Client: The target is a putative DNA-binding response regulator from Burkholderia, possibly a single domain of it.

Target sequence: MDAREPTPPLRVFLVDHAAPVRDRLTSLLETIVGVAVVGEAEDVPAALAGILETGADVAVIELRLTGGSGLELISALTRAAPRVVKIVLTNLSGAAFRAACSEAGADFFFDKTADVDAACRTVRTLASAHRPSAAE

Starting minibinder: SEEDEEEEKKIKKMIKKFLKKFKKMGKPPSLSDVKKFVKKFGGFSVGALKRAAKVLFKAVEKDPDADDLFLVYMALKEFVDEREQ

Computed backbone of the complex, before any changes:
Amino acid sequence: MDAREPTPPLRVFLVDHAAPVRDRLTSLLETIVGVAVVGEAEDVPAALAGILETGADVAVIELRLTGGSGLELISALTRAAPRVVKIVLTNLSGAAFRAACSEAGADFFFDKTADVDAACRTVRTLASAHRPSAAE
Amino acid sequence: SEEDEEEEKKIKKMIKKFLKKFKKMGKPPSLSDVKKFVKKFGGFSVGALKRAAKVLFKAVEKDPDADDLFLVYMALKEFVDEREQ
Repeated sequence: MDAREPTPPLRVFLVDHAAPVRDRLTSLLETIVGVAVVGEAEDVPAALAGILETGADVAVIELRLTGGSGLELISALTRAAPRVVKIVLTNLSGAAFRAACSEAGADFFFDKTADVDAACRTVRTLASAHRPSAAE
Repeated sequence: SEEDEEEEKKIKKMIKKFLKKFKKMGKPPSLSDVKKFVKKFGGFSVGALKRAAKVLFKAVEKDPDADDLFLVYMALKEFVDEREQ
């Protein structure tokens, strides 16, 4: 029996306008050892505030949001919280959207219709490598 | 203002023509295409650009399959934000 010494989880924040999508992603991500979904939001202001308040390590971001675009959030996070890993998970997977997100500072980009498993594997890898604040 | 409203109408017309051009070509605009297009708006007031961005986003909300329109919105919003500083 391994000791049950809790390593602080990788904190994931979900940004998507669709509640069923957020519920499904929460269910998937919380099966991953060392991952906790710490909050969610539908729009850019709430997402930015929530990510900062929860101390999220990773944000999973849809581009079509309530009242604005996830690109605005990516740009804001790159400036305000550059250490937050920015994972785009979107139905808008064309080359122009990929380019725009990369330019704004997205770390990963996944097609929601084809790549949810890949997005989850990326989160698993980040959780395995997660070392909260040890070097600071 | 009434001047911003007039300029907004011109901006909307330009966007419509831009997107119609790419629709006829049968391919979506690239990010470079959209950025070059939006730079043409440098002569319009910030107020007119903000109005156009709001109207454009409302149109995107009504048509969830309007990917090219959303791309133009994203570029316009960035252009406006840079000018507002």

Consultant: Every structure and every change in binding discussed here is a computed prediction, unconfirmed by measurement.

Client: What happens with A66→E, L71→A and Y73→F in the binder?

Consultant: That mutant ranks far worse and has no reliable docked position. In the starting design, our template, loop residue A66 grazes the target's R64. On helix 4, L71 rests against the target's A96 and F97, while Y73 hydrogen-bonds to its E72. Removing both nonpolar bulk and a hydroxyl may be costly, but the effects cannot be separated.

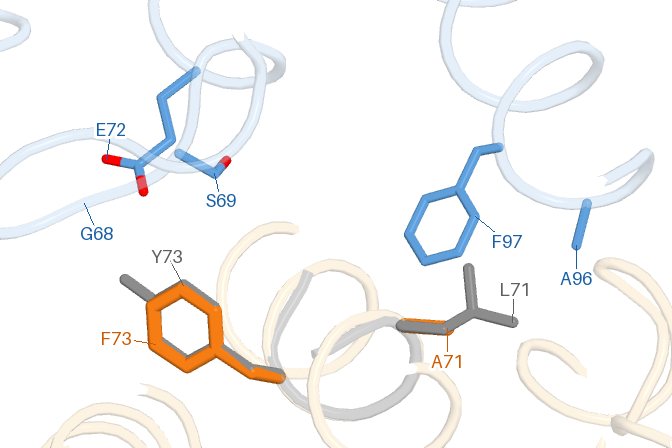
Y73→F and L71→A overlaid on the template's pose near target E72, A96 and F97, with old side chains gray, new ones orange and target residues blue. Throughout, dashed lines are the polar contacts of just the one model drawn; a bond that most other predictions lack is treated as absent in the text.

Client: What about V60→T, on helix 3?

Consultant: It is predicted to boost binding, and becomes the template. Valine only brushes the target's R64, whereas threonine, similar in size but polar, makes a backbone hydrogen bond to it. That bond plausibly outweighs the contact lost between binder F70 and target F97.

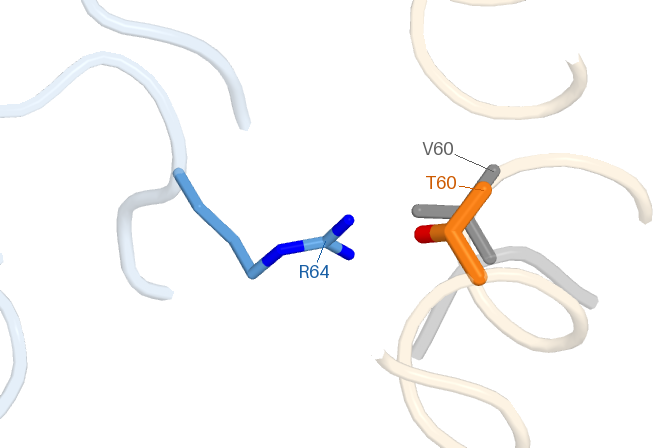
V60→T beside target R64.

Client: And T60→Y with F70→Y?

Consultant: The modelled interaction gets much weaker, with no trustworthy placement. Besides replacing the threonine that bonds to the target's R64, this alters binder F70, which nestles on helix 4 among target L63, R64, S69 and L92. A bulky ring at 60 or an added hydroxyl at 70 could crowd the site.

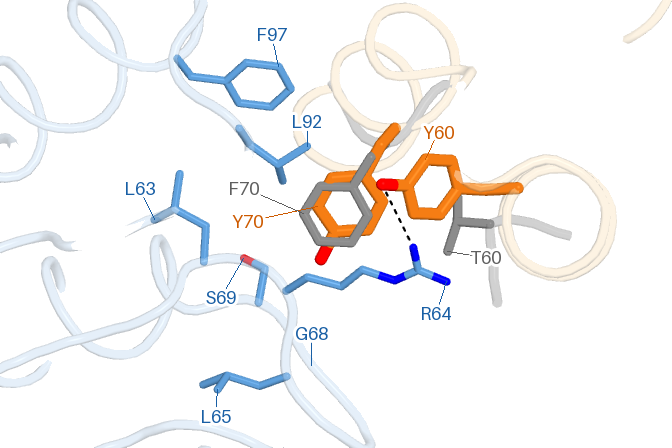
F70→Y and T60→Y near target L63, R64, S69 and L92.

Client: How do P64→Q, F70→Y and L71→F fare together?

Consultant: They are far inferior by the score, and the docking is uncertain. In the template, loop residue P64 hydrogen-bonds through its backbone to the target's R64, and glutamine might loosen that loop. Tyrosine at 70 recurs from the previous mutant, which makes it a suspect, but nothing here isolates it from the changes at 64 and 71.

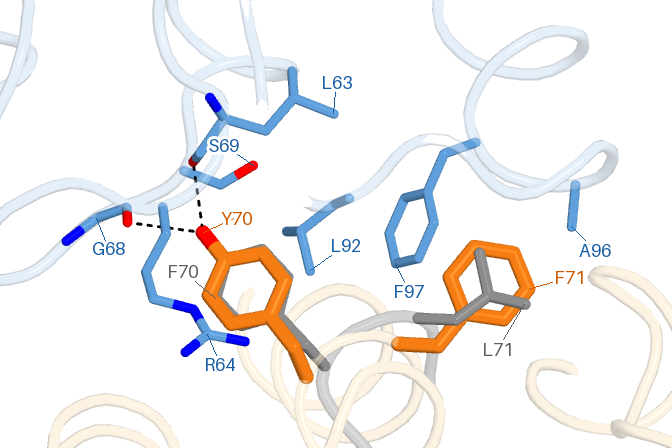
F70→Y and L71→F near target L63, L92, A96 and F97.

Client: What does Y73→F do alone?

Consultant: This mutant ranks worse. The ring still lies against the target's G68, but without a hydroxyl it cannot hydrogen-bond to target E72. Binder T60 also loses its backbone bond to target R64, so the cost may come from either place.

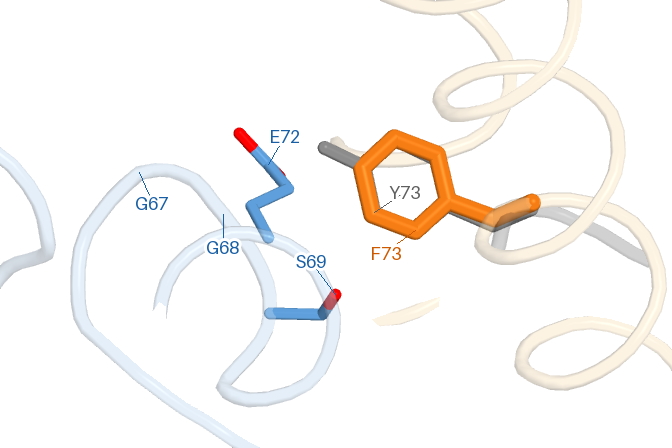
Y73→F beside target G68 and E72.

Client: Suppose we combine D67→L, F70→I and Q85→K.

Consultant: That is predicted to diminish binding sharply, leaving no dependable complex. Binder D67, on helix 4, ordinarily leans on target L92 and F97, so leucine might seem suitable. However, isoleucine replaces the flat ring at 70 with a branched shape, and the terminal lysine puts positive charge where Q85 skims the target's R79. Any of these could contribute.

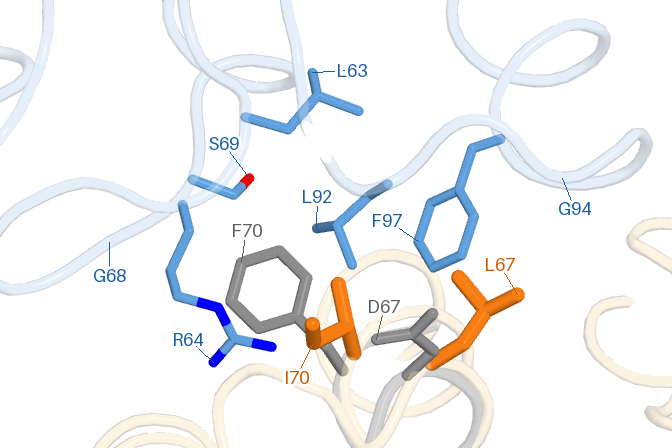
F70→I and D67→L overlaid on the template's pose near target R64, L92 and F97.

Client: What about F57→Y and F70→S?

Consultant: The pair ranks far worse, and its position on the target is unresolved. In the template, F57 on helix 3 covers target G67 and G68, where the lack of side chains leaves the backbone exposed. Tyrosine keeps a ring there, while serine removes most of the side chain at 70. The latter seems the likelier problem, though that is inference.

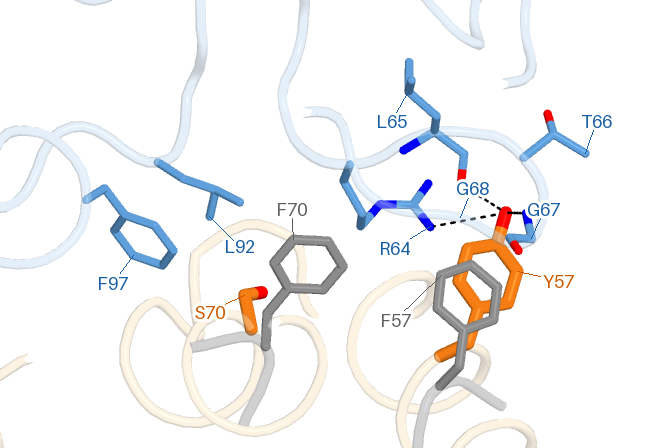
F57→Y and F70→S near target R64, G67, G68 and L92.

Client: And F41→L with E78→M?

Consultant: This mutant is predicted to bind more tightly, so both substitutions enter the template. Position 41, on helix 2, has no lasting target contact either way. On helix 4, E78 hardly reaches the target's L71, but methionine settles against it. A flexible, nonpolar chain suits a leucine neighbor and probably helps, although F41→L could act indirectly. Binder Y73 meanwhile slips off target G68.

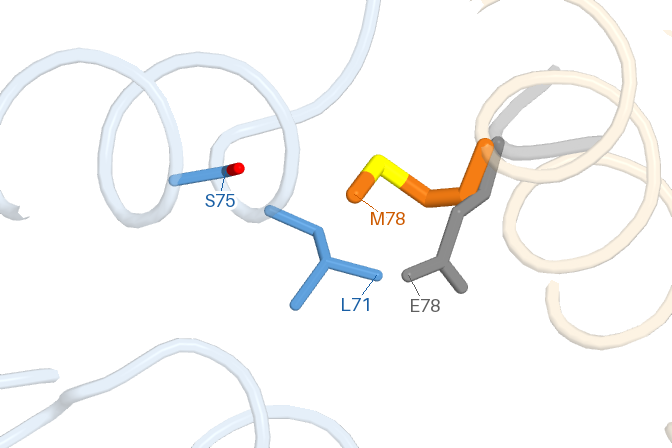
E78→M beside target L71 and S75.

Client: How does F57→N do?

Consultant: The modelled interaction gets weaker. Where phenylalanine covered target G67 and G68, the smaller asparagine only grazes G67. Binder F70 regains target F97, but Y73 loses its hydrogen bond to target E72. The glycine stretch seems to prefer a broad ring.

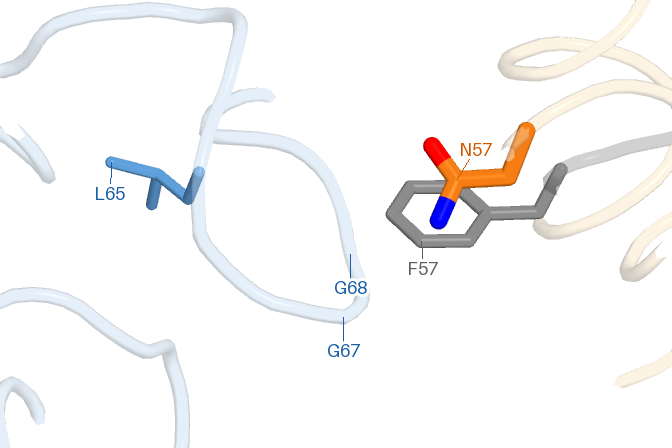
F57→N near target L65, G67 and G68.

Client: What does Y73→F do on the present template?

Consultant: It ranks about the same, and the tyrosine stays. Phenylalanine gives up the hydrogen bond to target E72 but picks up contact with target G68, perhaps an even trade. On the earlier template the ring already had that contact, so it had nothing to gain there.

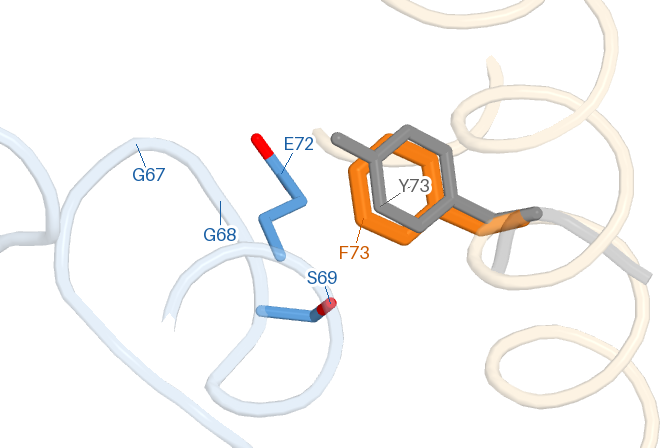
Y73→F next to target G68, S69 and E72.

Client: What about K35→L, D67→N and Y73→H?

Consultant: Together they are predicted to diminish binding greatly. Leucine cannot maintain the salt bridge from binder K35, on helix 2, to target E103, and histidine scarcely reaches target E72. Asparagine keeps the contacts with target L92 and F97, and binder F70 gains F97. Losing the polar links, especially the charge pair, is a plausible cause.

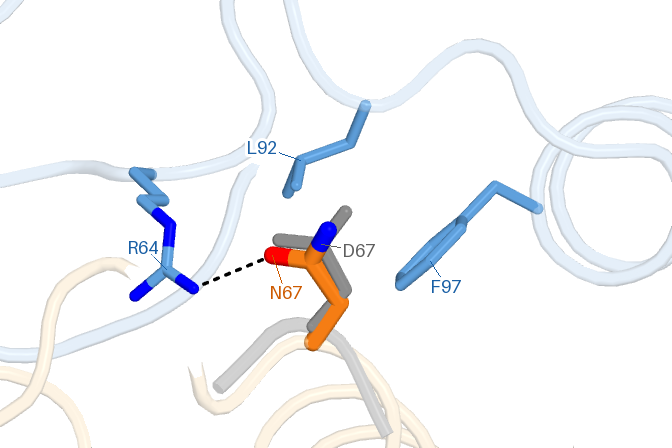
D67→N near target R64, L92 and F97.

Client: And P64→V with L71→I?

Consultant: That mutant is far inferior by the score. Isoleucine still meets target A96 and F97, and binder F70 picks up F97, but valine at 64 loses the backbone hydrogen bond to target R64. Proline's rigidity may hold the loop in place for that bond. Isoleucine's poorer fit in helices could also matter.

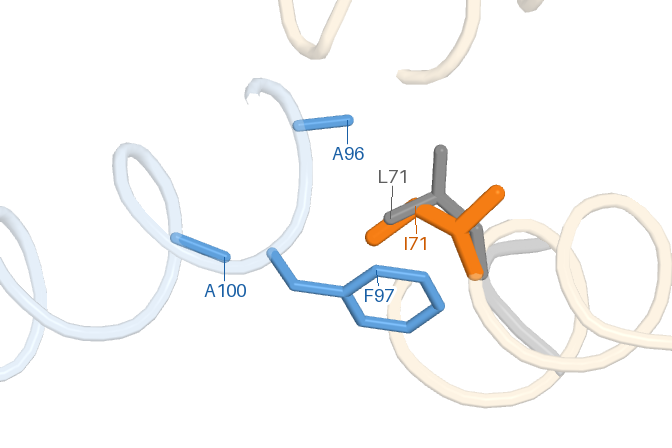
L71→I beside target A96, F97 and A100.

Client: How about T60→R, F70→Y and L71→V?

Consultant: It is predicted to bind much more weakly, with no convincing arrangement on the target. T60 only brushes target R64 in this template, and arginine would bring a like charge close to it. Valine offers target A96 and F97 less surface than leucine. Tyrosine at 70 again accompanies a large drop, again alongside other changes.

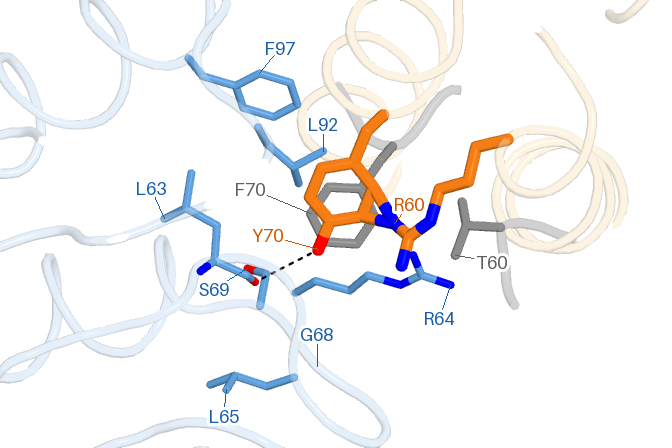
F70→Y and T60→R near target L63, R64 and L92.

Client: What comes of L31→H with F57→T?

Consultant: The mutant ranks far worse. On helix 2, histidine retains leucine's contacts with target A96, A99 and A100 and even adds a hydrogen bond to E103, while binder Y73 gains target G68. Threonine at 57, though, loses hold of the target's glycines altogether. That echoes the asparagine result, but placing a polar histidine against alanines may cost something too.

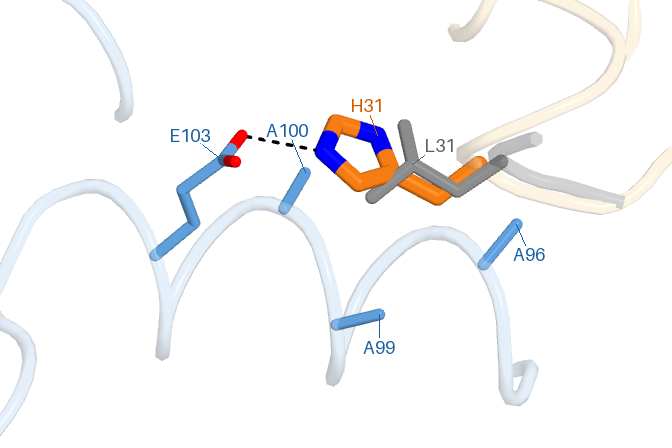
L31→H beside target A96, A99, A100 and E103.

Client: And L31→E, F57→L and F70→K?

Consultant: The modelled interaction gets far weaker, and no docking can be trusted. Glutamate would face the target's alanines near its acidic E103, leucine removes the ring over its glycines, and lysine would sit among its leucines beside R64. Charges on these largely nonpolar surfaces are probably unfavorable, though the blame cannot be divided.

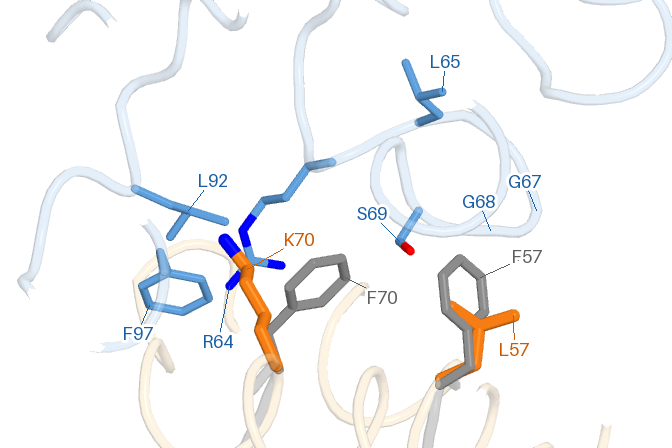
F70→K and F57→L overlaid on the template's pose near target R64, G67, G68 and L92.

Client: What about F57→Y, L71→F and A75→M?

Consultant: This mutant is superior by the score, and all its substitutions join the template. Tyrosine keeps a ring on target G67 and hydrogen-bonds to the backbone of L65 and G67. Phenylalanine at 71 holds target A96 and F97 and extends to A100. On helix 4, methionine lightly touches target L71 and A100, where alanine had no stable contact. Elsewhere, binder L31 loses target A96, and Y73 trades target E72 for G68.

The new bonds and wider coverage may share the credit. F57→Y and L71→F each appeared earlier in poorly ranked mutants that also replaced F70, which adds to the suspicion about changing that residue.

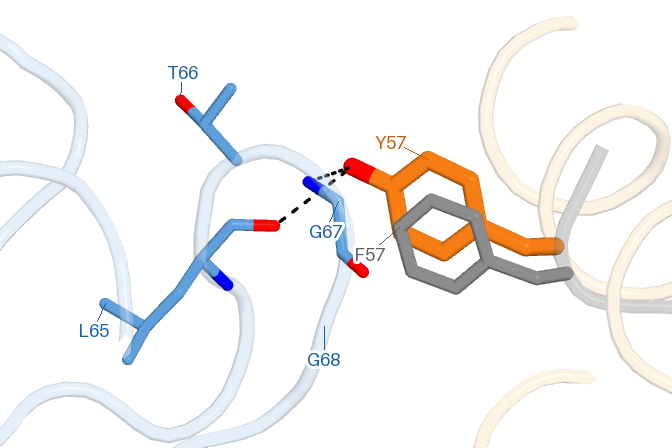
F57→Y beside target L65, T66, G67 and G68.

Client: How do K16→D, G42→K and A59→L fare?

Consultant: Predicted binding is essentially unchanged, so the template stands. These positions, on helices 1, 2 and 3 respectively, make no persistent target contact before or after. That is probably why even a charge reversal is tolerated.

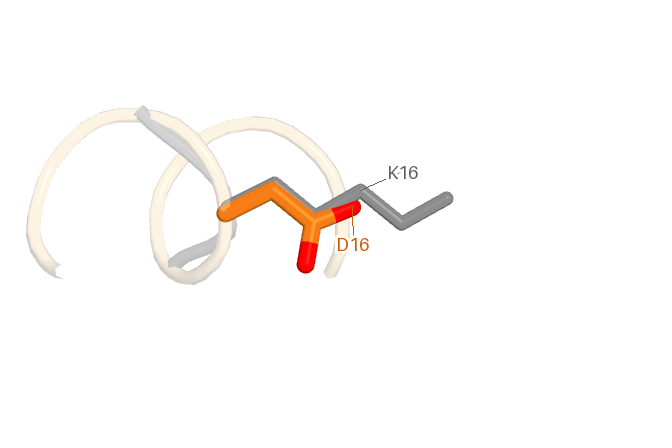
K16→D, with no target residue close enough to be drawn.

Client: And K27→R, K39→Q and Y73→F?

Consultant: They rank about level with the template and are not kept. Loop position 27 and helix 2 position 39 stay clear of the target. Either ring at 73 lies on target G68, and the tyrosine has no bond to target E72 in this template, so its hydroxyl appears dispensable.

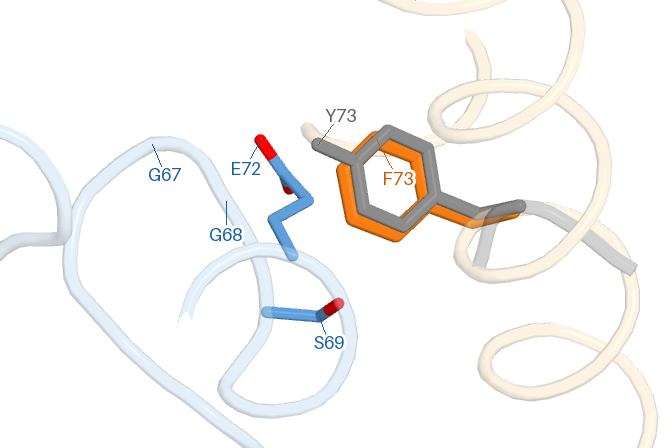
Y73→F near target G67, G68 and E72.

Client: What does F70→A do by itself?

Consultant: It is predicted to diminish binding. Phenylalanine touches target L63, R64, S69 and L92, while alanine merely grazes R64. Binder M74 picks up target L63 but lets go of target L71. Binder Y57 also loses its bond to the backbone of target L65, and T60 a hydrogen bond to target R64. The ring thus seems both to fill this site and to steady its neighbors.

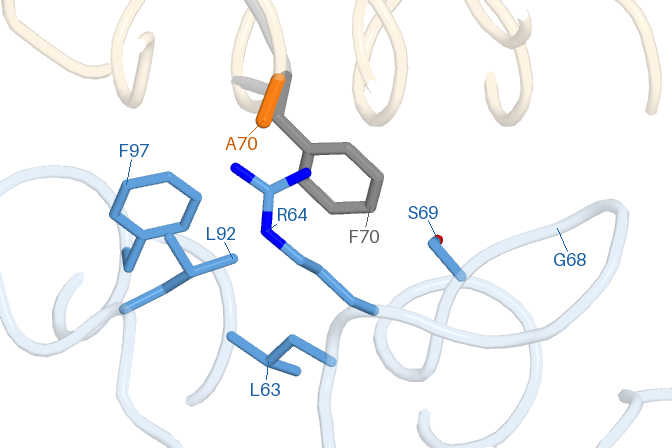
F70→A among target L63, R64, S69 and L92.

Client: Which design comes out best overall?

Consultant: The template carrying F41→L, F57→Y, V60→T, L71→F, A75→M and E78→M. It ranks far better than the starting design, and its interface is predicted with confidence.

Its sequence is: SEEDEEEEKKIKKMIKKFLKKFKKMGKPPSLSDVKKFVKKLGGFSVGALKRAAKVLYKATEKDPDADDLFFVYMMLKMFVDEREQ

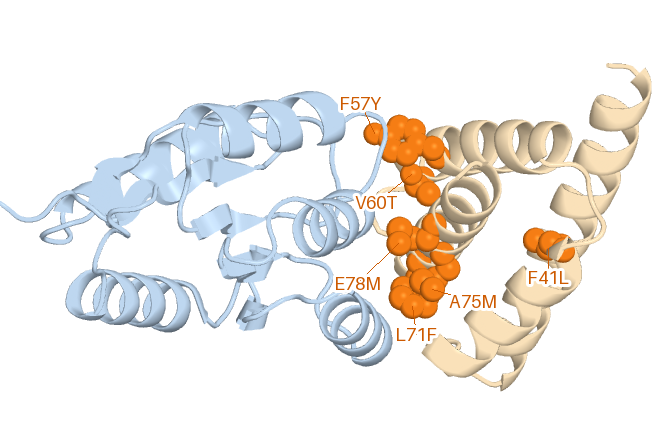
The whole final complex, with the target pale blue, the binder pale orange and side chains that differ from the start as orange spheres.

Client: So what does this target want from a binder?

Consultant: The predictions favor a mostly nonpolar helix 4 with phenylalanine at 70, set among target L63, R64, S69 and L92. Every mutant replacing it ranks lower, though only alanine isolates the position. Around it, the best design places F71 on target A96, F97 and A100, methionines at 74 and 78 on target L71, and D67 against target L92 and F97. Position 73 takes an aromatic ring over target G68, with a hydroxyl that matters only in some settings.

Along the target's loop, they favor a ring at binder position 57, with tyrosine able to bond to the exposed backbone, and small, polar T60 and rigid P64 bonding to target R64. At the edges, binder L31 covers target A99 and A100, while K35 and K77 form salt bridges with target E103 and E72. Binder D81 also lies near E72, a like-charge pairing that no mutant addresses.

The predictions argue against shrinking the rings at 57 or 70. Less firmly, since these changes come in combinations, they discourage charges on the nonpolar patches, large residues at 60, and giving up P64 or K35.